# Side-chain swaps in a minibinder against a PAAR motif protein

The target was a PAAR motif protein from Burkholderiaceae.

Target sequence: MNRALIKQWDRTTVGGIVTEGVEDMEHEGTRLSFLYAKVSCPVCKTEGIIAPSGARSDDDFMMMNQRPALEFDICECKCEPKPLVLASQHDMTM

Starting binder sequence: QLTHQQRQQQIKELTERLAPEALAEALEDYSGAKSVTLRNLQLTFLANLMAKVAKEGVAIREASKFLERALEAVTPELRRYAERKANQ

This is the structural model for those sequences.
Amino acid sequence: MNRALIKQWDRTTVGGIVTEGVEDMEHEGTRLSFLYAKVSCPVCKTEGIIAPSGARSDDDFMMMNQRPALEFDICECKCEPKPLVLASQHDMTM
Amino acid sequence: QLTHQQRQQQIKELTERLAPEALAEALEDYSGAKSVTLRNLQLTFLANLMAKVAKEGVAIREASKFLERALEAVTPELRRYAERKANQ
């Protein structure tokens, strides 16, 4: 139902790392991330991006022109199946 | 039991009540800075308010339009602050 917001340095299901976040938008000292943020994937050795996945109840919410990345969004790297992005926090949810 | 309209009104009032604190904290974060952009201030304010609303058990999805309205409401003050910092 509610999906947690992703932060910079959150991981994918295969150990990928979200490398981008919105400057100055932090949750407990770590930047919130955003859709299409870069992900470094150690398995396929490519840089992916966070792509939207599933039903998103509030797709119009903008963190000043940045759509939030949410848990279980897809990492669009060269892996198949595509990895999912996992949240490290569950306070802030959509 | 609350109706959807009553729940929305509660979240609106909560967000409005928390906005002054989020604003004060954002300005304090930059009080020692030599300069700051309007974008920095807006993002800091928004993150502070999101954290406060979430702490009250409200999903960001539920508060989203009130968060955006609150940001719009404080933006003139944030702009003036950024301009003052640039001209010091």

All structures and binding effects described here came from computation, and none was measured.

## Binder helices 2 and 3 and the loop between them

The first trial made the swap L67F in binder helix 3, where the leucine only grazed target F61. L67F probably impaired binding severely relative to the starting design. The variant could not be placed reliably on the target, so it had no contacts to interpret. The larger ring may have been hard to accommodate in this particular sequence. The starting design remained the parent sequence, the best so far and the basis for the next swap.

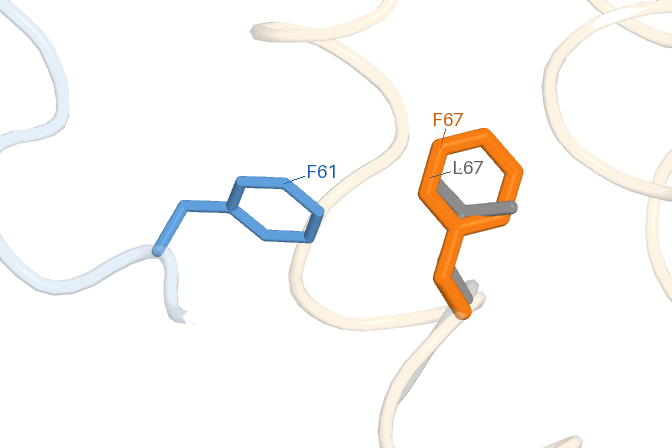
L67F laid onto the parent's pose near target F61, with the old side chain in gray, the new one in orange and target residues in blue. These views use one predicted model apiece and draw its polar contacts as dashes; only those that persist from model to model count as bonds in the text.

Trial 2 made M50I in helix 2, replacing a methionine that rested against target M92. In the presence of M50I, predicted binding appeared greatly diminished, and the swap was dropped. No dependable bound arrangement emerged. Isoleucine is also hydrophobic, but it is shorter and branches next to the backbone, so it may have lacked the reach and flexibility needed here.

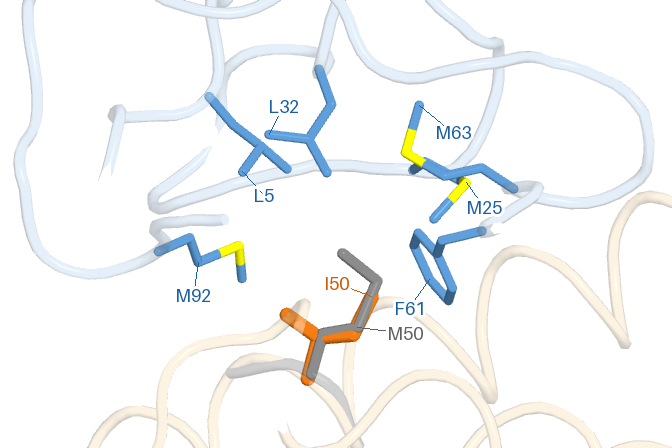
M50I laid onto the parent's pose, among target residues including M25, F61, M63 and M92.

Trial 3 introduced A59T in the loop before helix 3, where the alanine lightly touched target N2 and T93. With this swap, the complex was predicted to form more readily, and A59T was carried forward. The threonine made the same faint contacts as the alanine, so the contacts did not explain the gain.

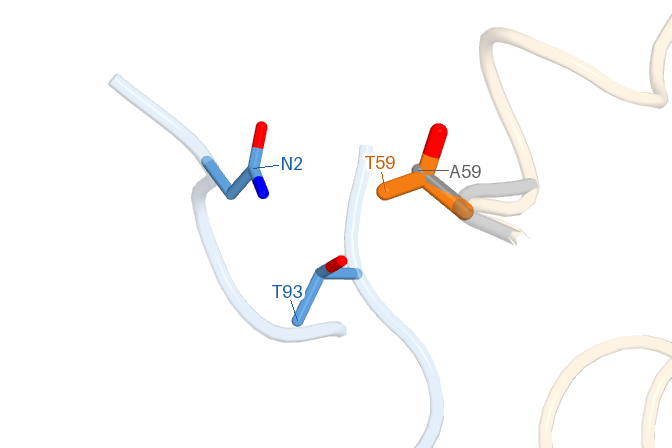
A59T beside target N2 and T93.

Trial 4 made L43N in helix 2, where the leucine lay against target V22, D24, M25 and M64. Probably, L43N left the binder holding the target far less tightly, and the parent sequence was kept. The prediction settled on no trustworthy complex. A likely reason was that the polar amide would have to shed water among largely hydrophobic neighbours without finding good hydrogen bonds in return.

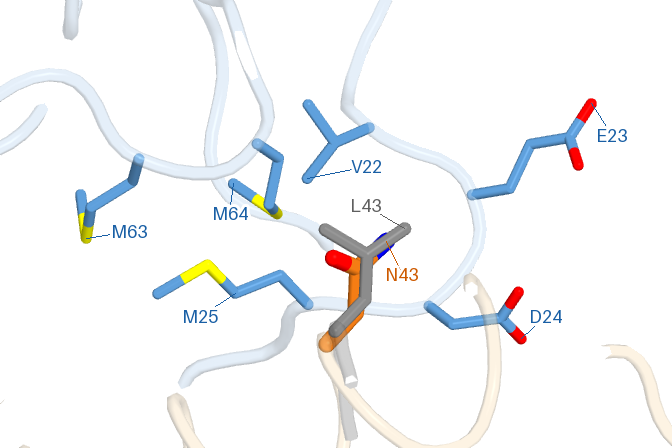
L43N with nearby target residues, including V22, D24, M25 and M64.

In trial 5 the binder was altered by I60L in helix 3. The isoleucine nestled against target F61, M92, T93 and M94, and its backbone formed a hydrogen bond with that of target T93. The binder's predicted grip was thereby greatly loosened, and I60 stayed. The variant's position on the target was uncertain. Since leucine and isoleucine differ only in branching, the result suggested that this site depended on shape as well as hydrophobicity.

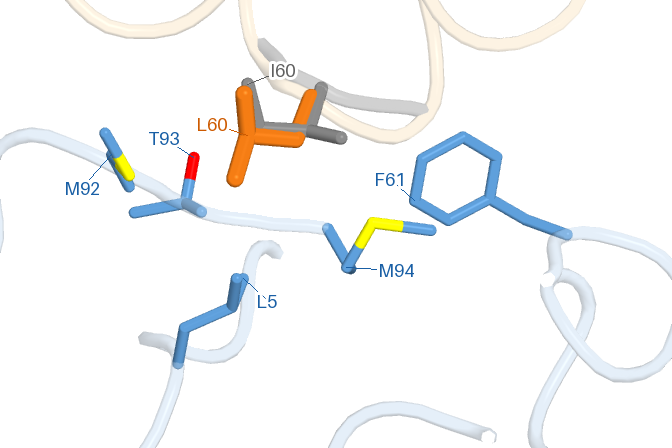
I60L laid onto the parent's pose, with target L5, F61, M92, T93 and M94.

## The surface around target D24 and M64

Trial 6 made R39M in helix 2, where the arginine had only marginal contact with target M64 and Q66. R39M probably weakened binding by a wide margin and was not kept. No reliable complex was obtained, and the arginine's slight contacts did not account for so large a loss. Its positive charge or its affinity for water may have mattered at the rim of the interface.

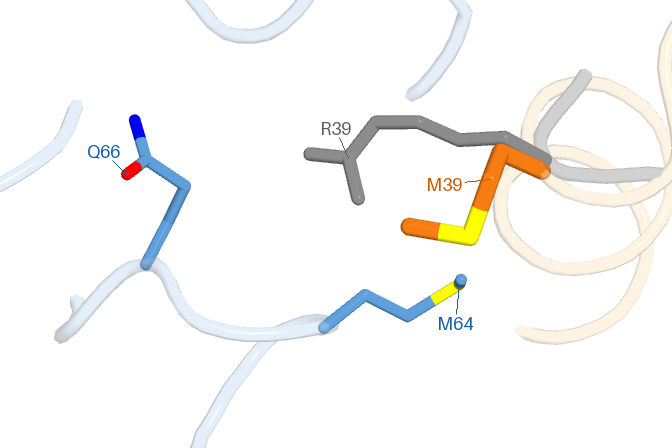
R39M laid onto the parent's pose near target M64 and Q66.

Trial 7 made L43E, again replacing the leucine that sat against target V22, D24, M25 and M64. With L43E present, modelled binding appeared much reduced, and the parent sequence stood. The variant had no well-defined placement. Glutamate would have put a negative charge beside target D24 and among nonpolar side chains, and either could have disfavored the complex.

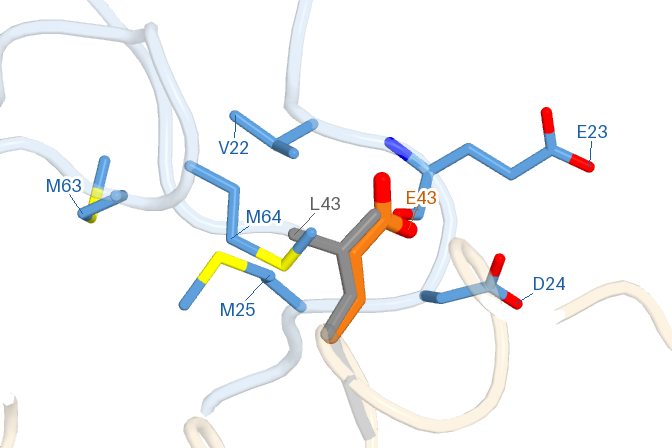
L43E laid onto the parent's pose, with target residues including V22, D24, M25 and M64.

Trial 8 made N40Q in helix 2, where the asparagine formed a hydrogen bond with target D24. Once the binder carried N40Q, its complex was expected to form more readily, and the swap joined A59T in the parent sequence. The glutamine leaned against target D24 without that hydrogen bond. Its extra methylene may have suited the spacing between the chains better, and the bond itself was apparently dispensable.

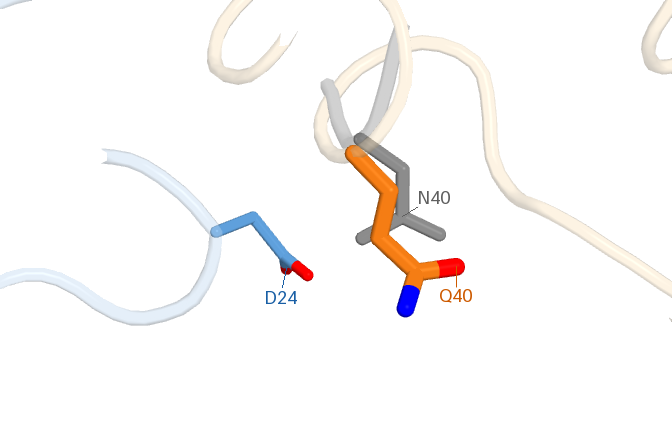
N40Q beside target D24.

Trial 9 made L43G, removing the side chain that met target V22, D24, M25 and M64. Probably, L43G left the binder attached more tightly, and it was carried forward. The glycine only brushed target D24, M25 and M64, but contacts shifted around it. The backbone of binder T44 gained a hydrogen bond to the backbone of target D24, binder R39 settled against target M64, and binder I60 renewed its contact with target M92. Binder L71 lost its contact with target M64.

Glycine usually costs a helix some stability, but here it plausibly let the two backbones draw closer. Unlike asparagine or glutamate, it also brought no polar side chain to bury.

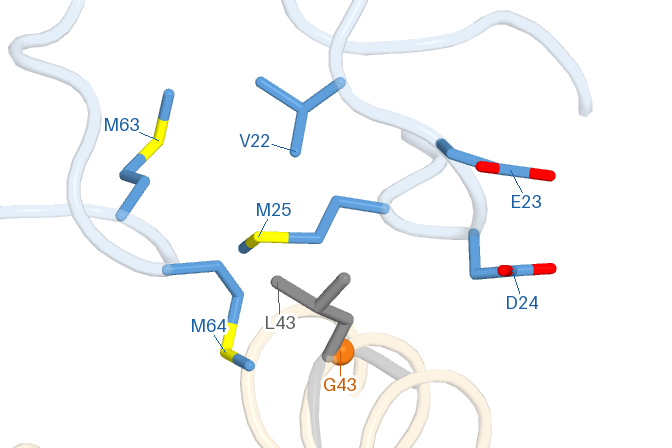
L43G facing target V22, E23, D24, M25, M63 and M64.

## The patch around target F61

In trial 10 the binder received I60M. The isoleucine still fitted against target F61, M92, T93 and M94 and shared a backbone hydrogen bond with target T93. The swap sharply loosened the computed grip and was set aside. No convincing bound structure was found. With leucine and methionine both faring poorly, the site seemed to favor the compact, beta-branched shape of isoleucine, perhaps because it supported the backbone pairing.

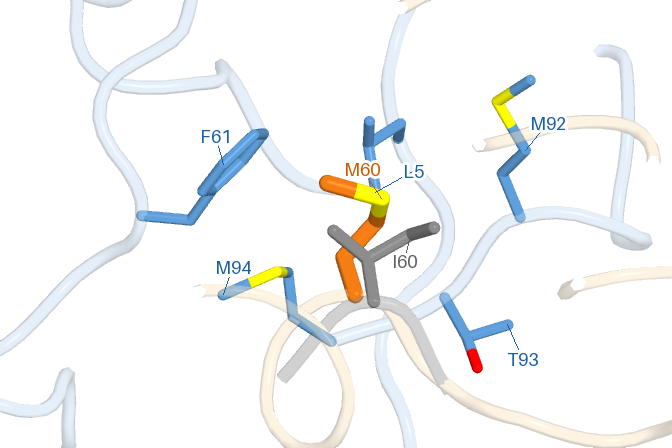
I60M laid onto the parent's pose, with target L5, F61, M92, T93 and M94.

Trial 11 made L67V in helix 3, where the leucine by now rested against target F61. L67V probably impaired binding greatly, so the leucine was retained. The modelling left the complex unresolved. Valine may have been too short to reach the target's ring, and it is also less favorable than leucine within a helix.

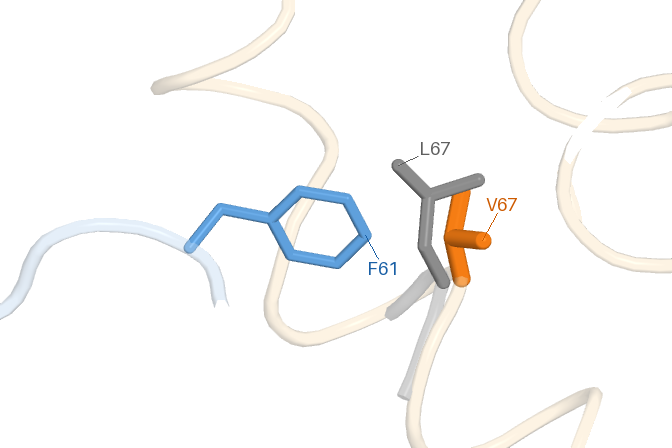
L67V laid onto the parent's pose beside target F61.

Trial 12 made L46Y in helix 2, replacing a leucine in contact with target M25 and F61. In the presence of L46Y, predicted binding appeared far weaker, and the parent sequence was unchanged. The variant found no secure position on the target. Tyrosine's bulky ring may have crowded this hydrophobic site, or its hydroxyl may have lacked a partner there.

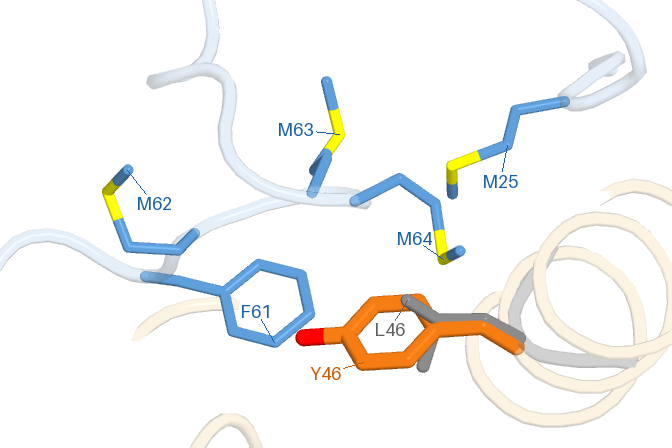
L46Y laid onto the parent's pose, with target M25, F61, M62, M63 and M64.

## The target loop at M25 and E26

Trial 13 made D29K in helix 1, where the aspartate had no persistent contact with the target. With this swap, the complex was predicted to assemble more readily, and D29K entered the parent sequence. The lysine just reached target E26. So light a contact suggested an electrostatic gain, since a positive charge had replaced a negative one near the acidic target loop bearing E23, D24 and E26.

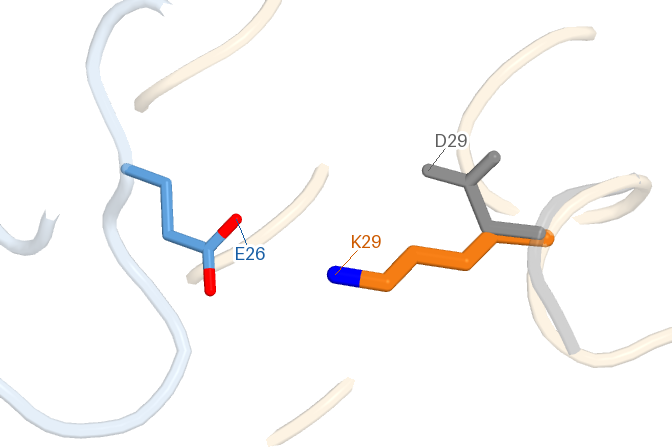
D29K near target E26.

Trial 14 made A47E in helix 2, where the alanine sat against target M25. A47E probably left the binder holding on far less tightly, and it was discarded. The glutamate formed a hydrogen bond to the backbone of target E26 and pressed against that residue, bringing like charges together. Binder T44 lost its backbone hydrogen bond with target D24, and binder M50 lost contact with target F61. Repulsion and added bulk likely outweighed the new bond.

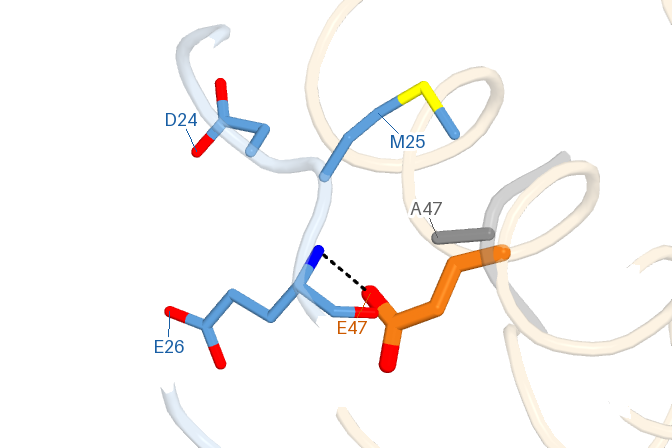
A47E with target D24, M25 and E26.

## Target F61 and the surrounding methionines

In trial 15 the binder was altered by L67F, this time in a parent sequence carrying D29K/N40Q/L43G/A59T, whose L67 lay against target F61. Its predicted grip stayed about as it was, and the swap was not adopted. The phenylalanine contacted target F61 as the leucine had. The same swap had been very costly in the first trial, so the intervening changes may have made room for the ring or made the interface more tolerant. No single one of them could be credited.

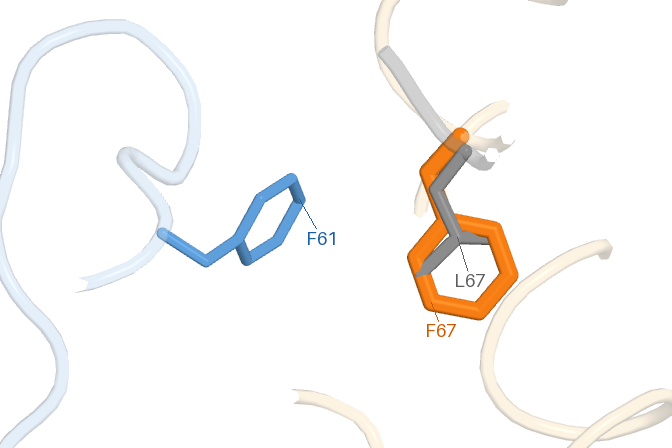
L67F beside target F61.

Trial 16 made G43Q in helix 2, where the glycine lay just within reach of target D24, M25 and M64. G43Q probably impaired binding substantially, and the glycine stayed. The glutamine made fuller contact with those same target residues, but binder I60 lost its contact with target M92. As with asparagine and glutamate, a polar group seemed poorly suited to this site, and filling the space may have disturbed the fit farther along the interface.

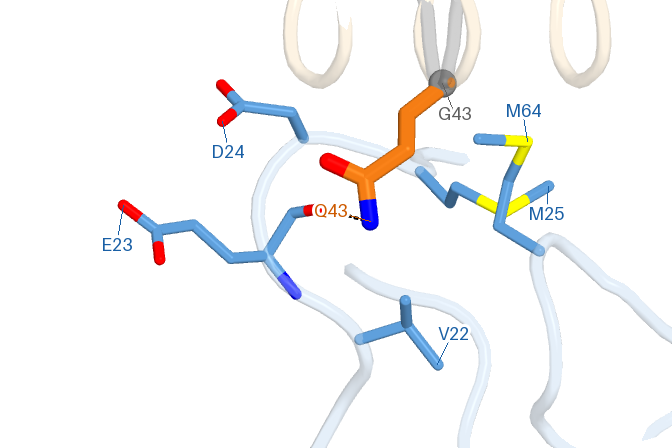
G43Q with target V22, E23, D24, M25 and M64.

Trial 17 made A51M in helix 2, where the alanine skimmed target M92. With A51M present, computed binding appeared essentially unaffected, and the parent sequence was kept. The methionine reached across to lie against target H27 and M92. Any benefit from that added contact may have been offset by the cost of ordering a long, flexible side chain.

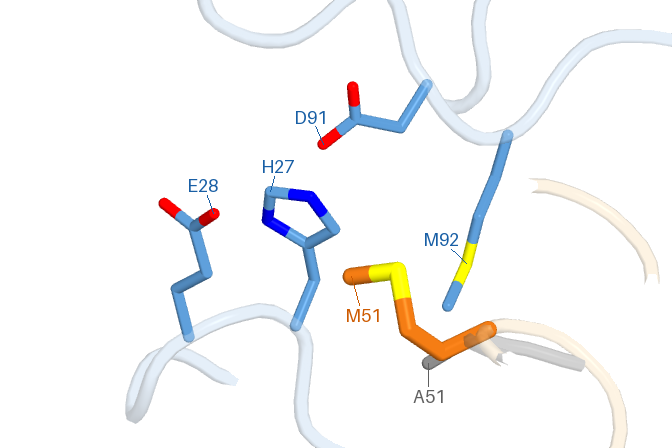
A51M with target H27, E28, D91 and M92.

## The interface as a whole

The best design of the series carried D29K/N40Q/L43G/A59T. It was predicted to bind far better than the starting design, and its interface was modelled with confidence.

Final binder sequence: QLTHQQRQQQIKELTERLAPEALAEALEKYSGAKSVTLRQLQGTFLANLMAKVAKEGVTIREASKFLERALEAVTPELRRYAERKANQ

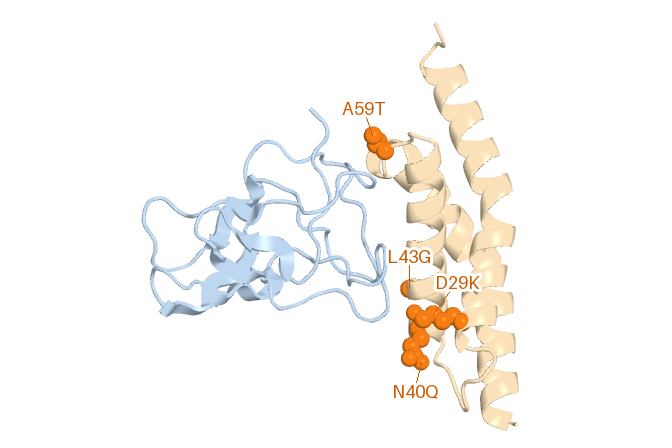
The whole final complex, with the target in pale blue, the binder in pale orange and the side chains that differ from the start as orange spheres.

The predictions favored a closely fitted hydrophobic face against the target's loop residues M25, F61, M63, M92 and M94. Binder L46, A47, M50 and A54 supplied it from helix 2, and I60 and L67 from helix 3. Shape appeared to matter, with isoleucine preferred at binder position 60, methionine at 50 and leucine at 46. Position 67 suited leucine and accepted phenylalanine only in the later background.

Backbone hydrogen bonds joined binder I60 to target T93 and binder T44 to target D24. The latter came with glycine at binder position 43 and was lost when glutamate replaced alanine at 47, which argued for keeping both positions small. The predictions also favored lysine at binder position 29 near the acidic loop, glutamine at 40 and, for unclear reasons, threonine at 59. Binder Y30 and R61 formed hydrogen bonds with target D24 and S57 respectively, binder Q42 met target M64, and binder S64 and E68 met target F61, though none of these positions was varied.

The binder changes that the predictions disfavored were polar side chains at 43, negative charge near target D24 and E26, methionine in place of R39, and ill-fitting substitutes on the hydrophobic face, even ones as similar as leucine for isoleucine.